Designing a Minibinder for a Streptomyces SUKH-3 Protein

How can a small helical protein grip a surface that mixes carboxylates, aromatic rings and exposed backbone, much of it in loops? Polar groups there must trade water for new partners, while nonpolar ones need a close fit. This is the problem that a SUKH-3 domain containing protein from Streptomyces poses to a 68-residue minibinder.

Target sequence: MRSAMNPEVSREEILQWLSTNGWSPGRDIADKAREFIDDAVADSVAEGFPVVPSESAERFVRTYGLLQLRHPGDPDEKLVTNPTGGYEGDFEEIAELAQEIGKSLFRVGYDLPEGGIFALAEDGCFYYIHHTGASYIGADEYEAFGNWLRGNFQSI

Starting binder: SIQRAQDARRGVFRKIAQFARHRFTEEEAEEVLKVVKKKAKKIKTAEEMEEVYEDVVRYYYEEVKPLR

This is the structural model for those sequences.
Amino acid sequence: MRSAMNPEVSREEILQWLSTNGWSPGRDIADKAREFIDDAVADSVAEGFPVVPSESAERFVRTYGLLQLRHPGDPDEKLVTNPTGGYEGDFEEIAELAQEIGKSLFRVGYDLPEGGIFALAEDGCFYYIHHTGASYIGADEYEAFGNWLRGNFQSI
Amino acid sequence: SIQRAQDARRGVFRKIAQFARHRFTEEEAEEVLKVVKKKAKKIKTAEEMEEVYEDVVRYYYEEVKPLR
């Protein structure tokens, strides 16, 4: 039976999931993270909706960035922790939510096949911007990863 | 509720994305989902999203599959 009832995802389960998908403790892709963050900033300027990476966003991309995190329960889904990529118009969507919530946001990933945006505020809070509406998904990456894995999105 | 309405619309969008991934080529699916994404931003109900799903299915069977 494929129940929609997902148990709370523990920190250990999240760490194991990350490790299965190319992450390891102490991971720091500093030079690559800078390159991709700079590319994302350049793209945002070119699209007319400039973004500025926060320290939180930089730490996230250095640690977790540039991975394809496959959903263990759905072979069609993955979370791509690439601040570049995604769909045309994503930076406008980010800007709209940032204005609505009064916070600076930076894209730290997107999921497939749906193309939802994984956005990180300067205060460390995570938001999920889907084409059908925006949601809050966590106060840190463990909550955000867990809620993405469970499909638990709090509509804003 | 607002939460339930968004959850329902997102569920239908997911169904569309899954259909497209399994039936279209990668390039075709990307193009179709760009159109669906634009429609989804303006849609308020799961019923309206379901109409988009039916349109995508009809497009596949009437315009795409016969050319294969």
């Amino acid at each position: 039976m494929r129940s929609a009832m997902n148990p709370e995802v523990s920190r250990e389960e999240i760490l194991q999931w990350l490790s299965t998908n190319g992450w390891s403790p102490g991971r720091d892709i500093a030079d690559k993270a800078r390159e991709f963050i700079d590319d994302a900033v350049a793209d945002s300027v070119a699209e007319g909706f400039p973004v500025v990476p926060s320290e939180s966003a930089e730490r996230f991309v250095r640690t977790y960035g540039l991975l394809q995190l496959r959903h263990p329960g759905d072979p069609d889904e993955k979370l791509v922790t690439n601040p570049t990529g995604g769909y045309e118009g994503d930076f406008e969507e980010i800007a709209e939510l940032a204005q609505e919530i009064g916070k600076s946001l930076f894209r730290v990933g997107y999921d497939l096949p749906e193309g939802g945006i994984f956005a990180l505020a300067e205060d460390g809070c995570f938001y999920y911007i889907h084409h059908t509406g925006a949601s809050y998904i966590g106060a840190d990456e463990y909550e955000a990863f867990g809620n993405w894995l469970r499909g638990n999105f709090q509509s804003i | 509720s607002i939460q339930r309405a968004q959850d329902a619309r997102r569920g239908v969008f997911r169904k569309i994305a899954q259909f497209a991934r399994h039936r279209f080529t990668e390039e075709e699916a990307e193009e179709v989902l760009k159109v669906v994404k634009k429609k989804a931003k303006k849609i308020k109900t799961a019923e309206e999203m379901e109409e988009v799903y039916e349109d995508v299915v009809r497009y596949y069977y009437e315009e795409v599959k016969p050319l294969r």

Every structure, gain, loss and unchanged outcome here is computed rather than measured. Each step makes one substitution in the template, meaning the best binder so far.

What does Gln6Ser, in the binder's first helix, do? It is predicted to weaken binding greatly. Gln6 hydrogen-bonds to the target's Ser135, Ser155 and Gly133 backbone, whereas the variant cannot be placed reliably. Serine is also polar, but probably too short to span these partners.

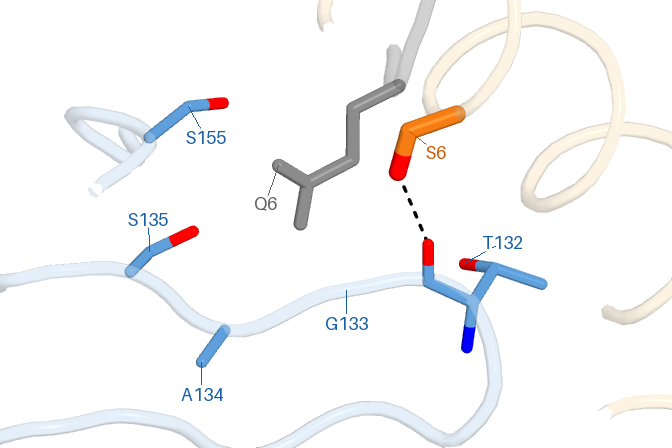
Gln6Ser near target Gly133, Ser135 and Ser155, with the old side chain gray, the new one orange and target residues blue. Throughout, dashed lines are the polar contacts of just the one model drawn; the text counts only contacts that most of the models share.

How does Phe13Leu fare, two turns along? The variant is far less likely to bind, by the model. Phe13 rests against target Glu114, His130, His131 and Thr132, and with leucine no dependable complex emerges. This patch seems to need a broad, flat ring.

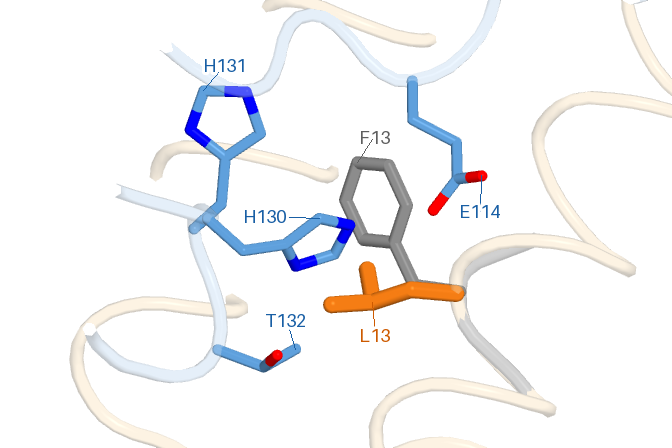
Phe13Leu, overlaid on the template's pose, with target Glu114, His130, His131 and Thr132.

What follows from Arg14Asn, next door? The predicted effect is strongly negative. Arg14 forms salt bridges with target Asp74, Glu77 and Glu114, while the variant's placement is uncertain. A short, neutral amide presumably cannot satisfy this cluster of negative charges.

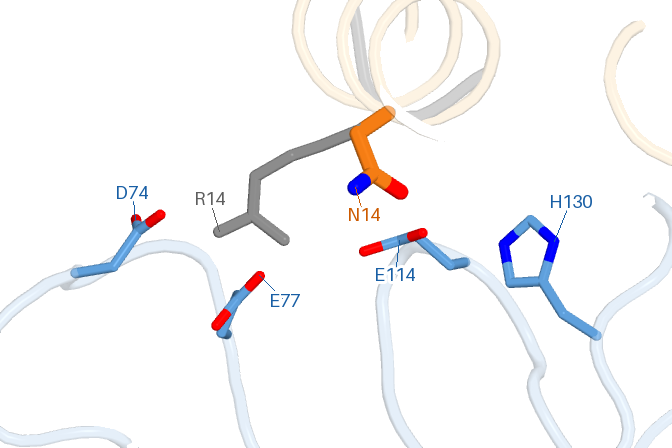
Arg14Asn, overlaid on the template's pose, with target Asp74, Glu77 and Glu114.

What about Lys37Arg, in the second helix? It is predicted to strengthen binding, and the variant becomes the template. Both side chains lie against target Tyr87 and His131, so the contacts alone do not explain the gain. Arginine's flat guanidinium group may sit better against those rings.

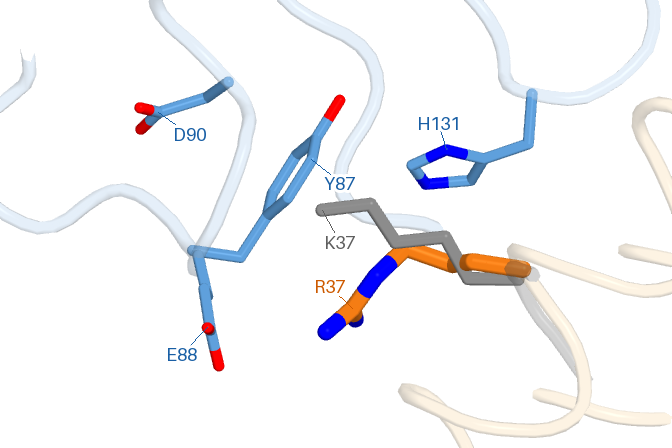
Lys37Arg beside target Tyr87 and His131.

How does the new template respond to Arg14His? The variant is predicted to bind more weakly. Histidine touches target Glu77 and Pro113 and hydrogen-bonds to Glu114, but this position's salt bridges vanish. Binder Arg10 gains bridges to target Asp111 and Glu114, while binder Gln3 lets go of target Gln154 and Ser155. The new contacts apparently compensate only partly for the missing charge.

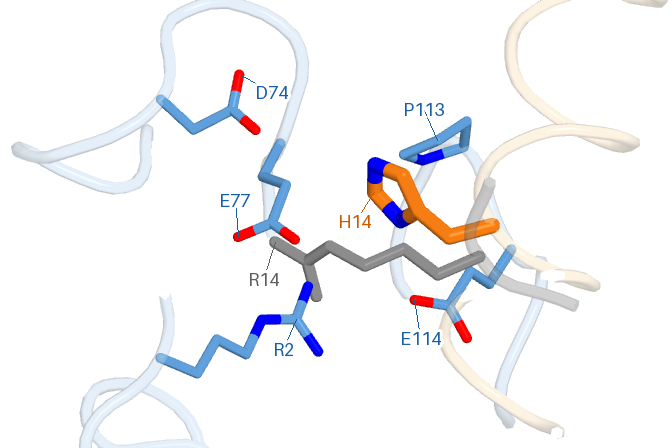
Arg14His among target Asp74, Glu77, Pro113 and Glu114.

Does Arg37Thr help or hurt? Its predicted effect is negative. Threonine still meets target His131 but no longer reaches Tyr87, and binder Ala40 also loses its contact with that histidine. Covering both rings seems to take a long side chain.

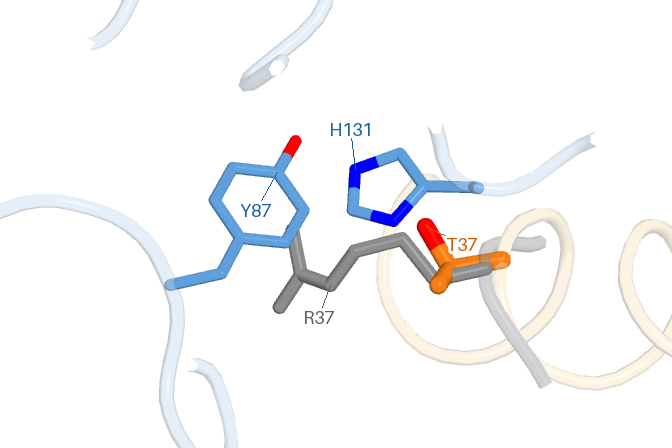
Arg37Thr beside target Tyr87 and His131.

Back in the first helix, what comes of Arg10Leu? By the model, binding becomes much less likely. Arg10 lies against target His130 and Phe153, and the leucine variant finds no convincing fit. Although this arginine forms no salt bridge in the template, its reach or its flat, charged tip may matter beside aromatic rings.

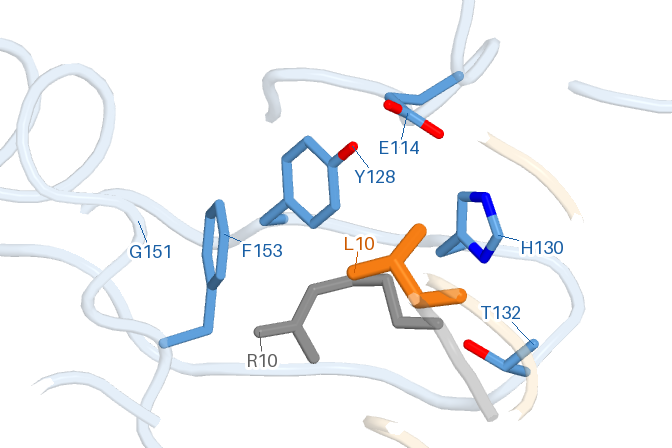
Arg10Leu near target Tyr128, His130 and Phe153.

What does Gln18Lys do, farther along that helix? The variant is predicted to bind more tightly, so Lys18 joins Arg37 in the template. A hydrogen bond to target Asp74 becomes a salt bridge. Added positive charge plausibly suits this acidic loop, even though binder Arg14 loses some packing against target Glu77.

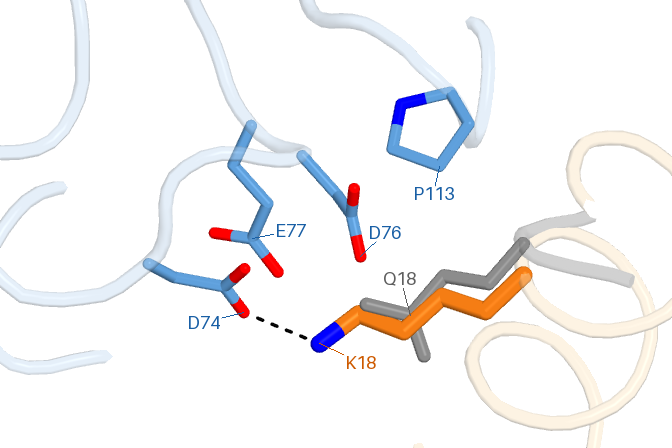
Gln18Lys near target Asp74, Asp76 and Glu77.

How does Arg10Pro turn out? This step is predicted to weaken binding sharply. The template's arginine leans on target His130 and Phe153, but the variant yields no trustworthy arrangement. Like leucine, proline lacks arginine's reach and charge, and with no backbone NH it may also distort the helix.

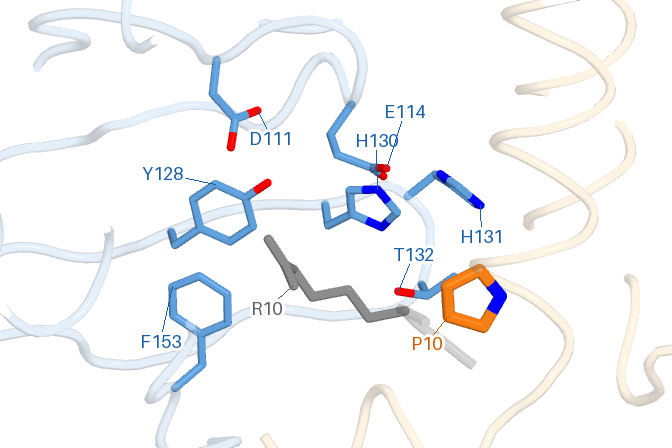
Arg10Pro near target Tyr128, His130 and Phe153.

What happens with Arg21Ile, late in the first helix? The predicted effect is positive, and Ile21 is carried forward. In the template, Arg21 only grazes target Pro113, whereas isoleucine nestles against both Pro113 and Asp76. That aspartate also gains a salt bridge from binder Lys18 and packing from binder His22, although binder Gln6 loses its hydrogen bond to the target's Gly133 backbone. A compact hydrophobic group probably suits the proline ring and lets its neighbors settle closer.

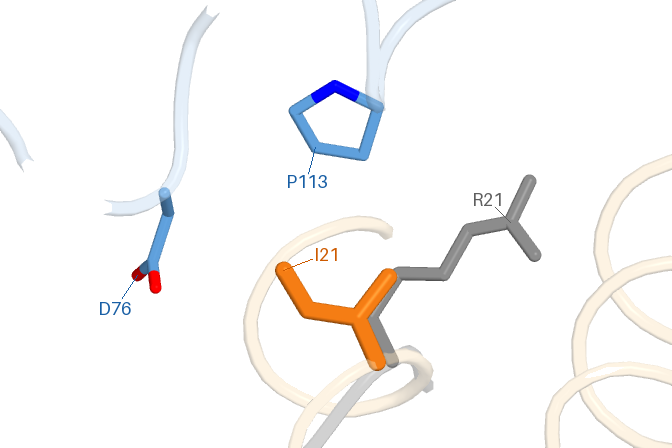
Arg21Ile beside target Asp76 and Pro113.

Where does Arg14Thr lead? The variant is predicted to bind far more weakly. Threonine hydrogen-bonds to target Glu114 but gives up the bridges to Asp74 and Glu77, and binder Lys18 loses its bridge to target Asp76. Together with asparagine and histidine, it suggests that polarity cannot replace a long, positive side chain here.

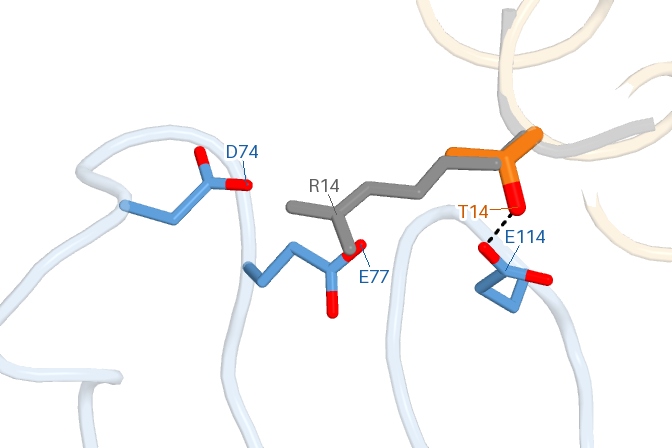
Arg14Thr with target Asp74, Glu77 and Glu114.

What is the effect of Phe13Ile? The model makes this variant much less likely to bind. Phenylalanine's fit against target Glu114 and His130 through Thr132 gives way to an unresolved binding mode. Isoleucine, like leucine, is hydrophobic, so the missing ingredient is probably the ring's size and shape.

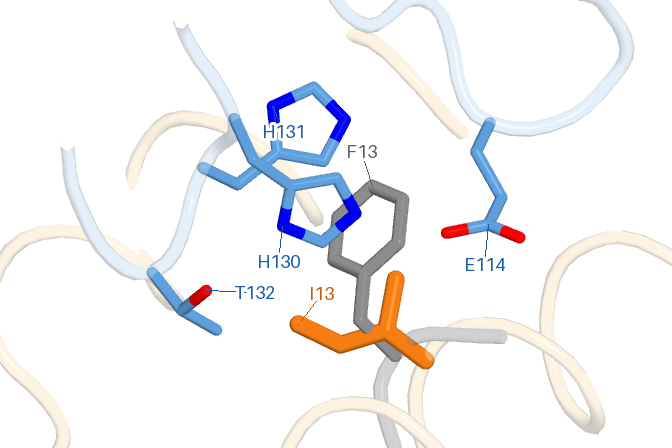
Phe13Ile with target Glu114, His130, His131 and Thr132.

How does Lys18Asn compare with the template? It is predicted to weaken binding severely. Lysine bridges target Asp74 and Asp76, while asparagine merely brushes Pro113. Binder Gln6 and Phe13 also shed contacts, and new ones from binder Arg10 to target Glu114 and Tyr128 apparently cannot compensate. Both charge and length seem to count at position 18.

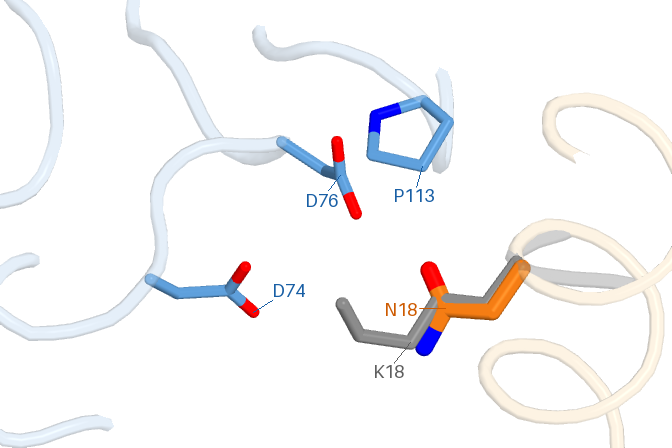
Lys18Asn near target Asp74, Asp76 and Pro113.

What does the neighboring substitution Ala17Val bring? Predicted binding stays about the same, and the template keeps alanine. Either residue touches target Pro113. A few contacts disappear elsewhere, including the salt bridge from binder Lys34 to target Glu88, but there seems to be room for valine.

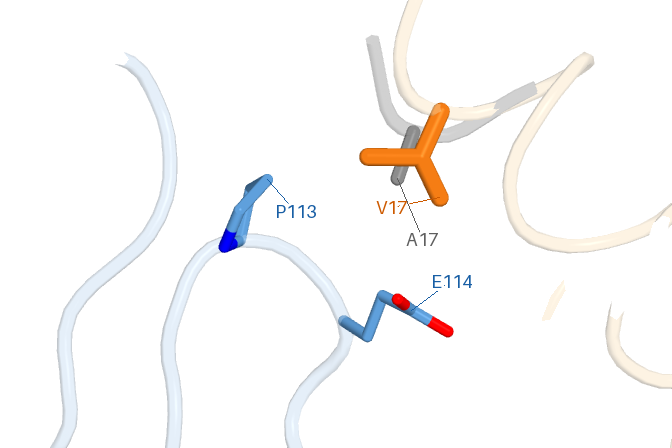
Ala17Val beside target Pro113 and Glu114.

And Lys41Arg, in the second helix? The predicted effect is roughly neutral, so lysine stays. Both residues form a salt bridge with target Glu93, and arginine's extra contact with His131 brings no evident benefit. Either positive group appears to serve.

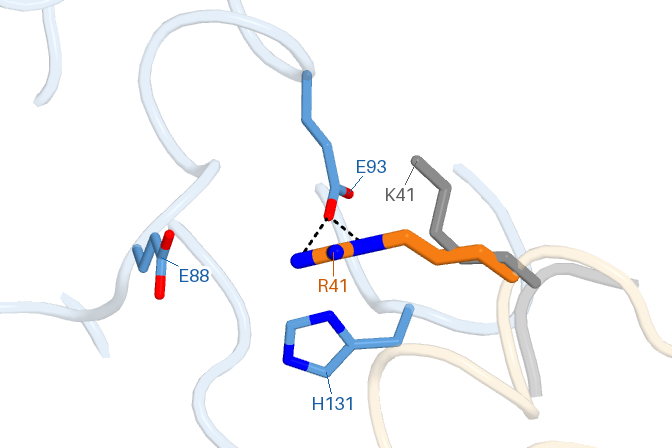
Lys41Arg near target Glu88, Glu93 and His131.

How does Ala17Phe fare? The variant is predicted to bind much more weakly. Alanine sits against target Pro113, and with phenylalanine the binder has no well-defined position. A space that accepts alanine or valine is probably too tight for a phenyl ring.

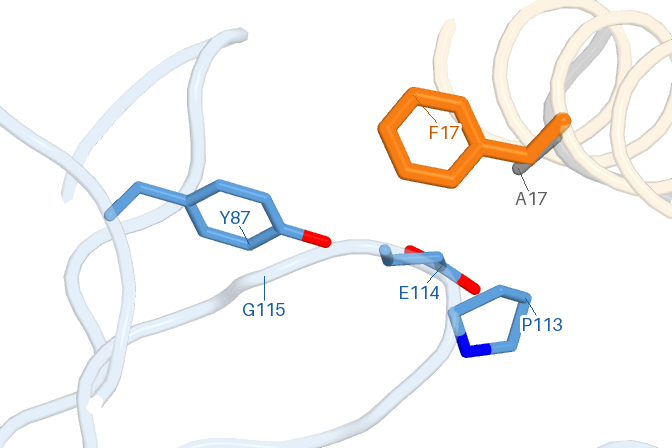
Ala17Phe near target Tyr87, Pro113, Glu114 and Gly115.

What does Gln6His change? Binding becomes less likely, by the model. Histidine hydrogen-bonds to the target's Thr132, Ser155 and Gly133 backbone, but lacks glutamine's bonds to Ser135 and the Ala134 backbone. It reaches farther than serine, yet its rigid ring seems a poorer match than a flexible amide.

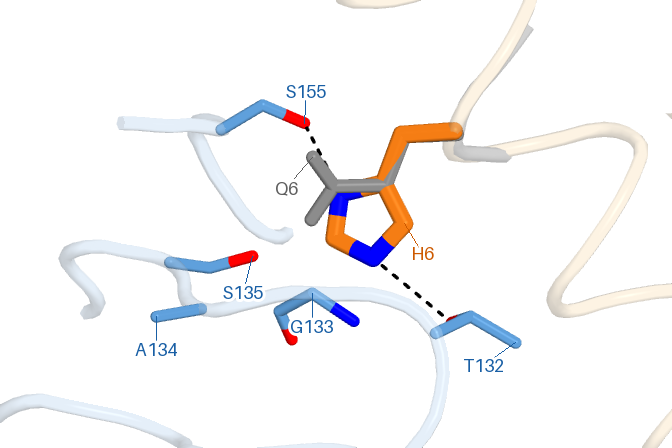
Gln6His among target Thr132, Gly133, Ala134, Ser135 and Ser155.

What results from Arg37Trp? It is predicted to weaken binding. Tryptophan retains the contacts with target Tyr87 and His131 and adds Glu114, so local packing does not explain the decline. The cause may be the loss of positive charge near acidic groups, or the broken bridge between binder Lys34 and target Glu88.

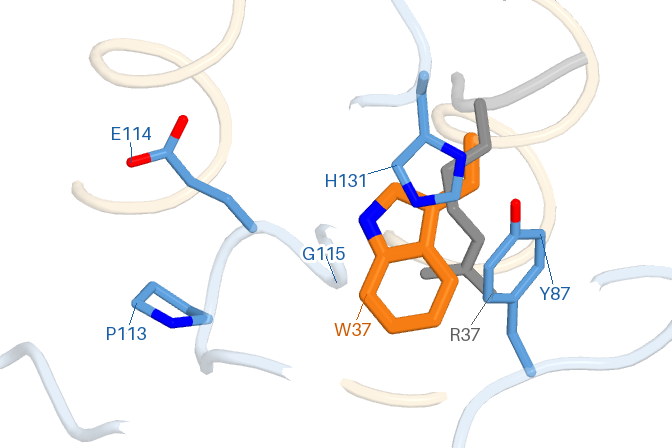
Arg37Trp with target Tyr87, Glu114 and His131.

Near the start of the first helix, what does Gln3Thr do? The predicted effect of this step is negative. Gln3 hydrogen-bonds to the backbone of target Phe153 and Ser155 and to that serine's side chain, while threonine hardly reaches either residue. It is probably too short to maintain those bonds.

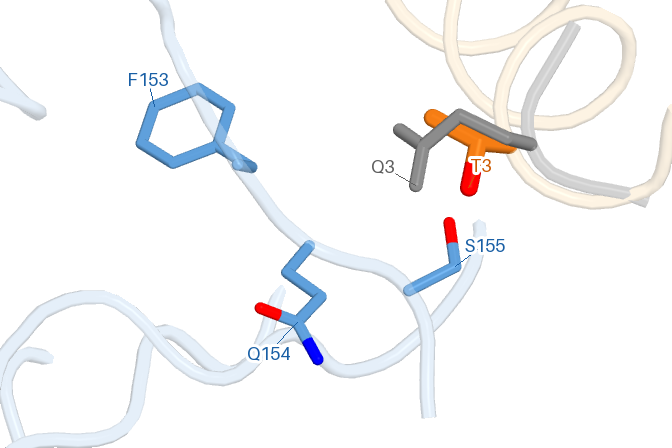
Gln3Thr beside target Phe153, Gln154 and Ser155.

The best design overall carries Gln18Lys/Arg21Ile/Lys37Arg. Its interface is modelled with confidence, and it is predicted to bind far more tightly than the starting binder.

Final binder: SIQRAQDARRGVFRKIAKFAIHRFTEEEAEEVLKVVRKKAKKIKTAEEMEEVYEDVVRYYYEEVKPLR

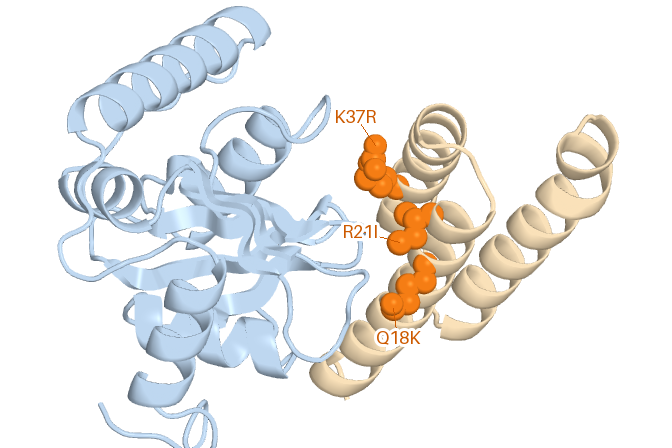
The final complex, with the target pale blue, the binder pale orange and the side chains of Gln18Lys/Arg21Ile/Lys37Arg as orange spheres.

The predictions favor a binder whose first helix carries most of the interface. Glutamines at positions 3 and 6 supply hydrogen bonds around target Ser135 and Ser155, Arg10 and Phe13 cover the region around target His130, and the long, positive Arg14 and Lys18 pair with the target's Asp74, Asp76 and Glu77 loop. Against target Pro113, the model prefers alanine or valine at binder position 17 and isoleucine at 21. On the second helix, it favors arginine at 37 against target Tyr87 and His131, and accepts lysine or arginine at 41 opposite target Glu93.

The same predictions argue against shortening either glutamine, putting histidine at 6, replacing Arg10 or Phe13 with aliphatic residues, removing the positive charge at 14, 18 or 37, and placing a bulky ring at 17.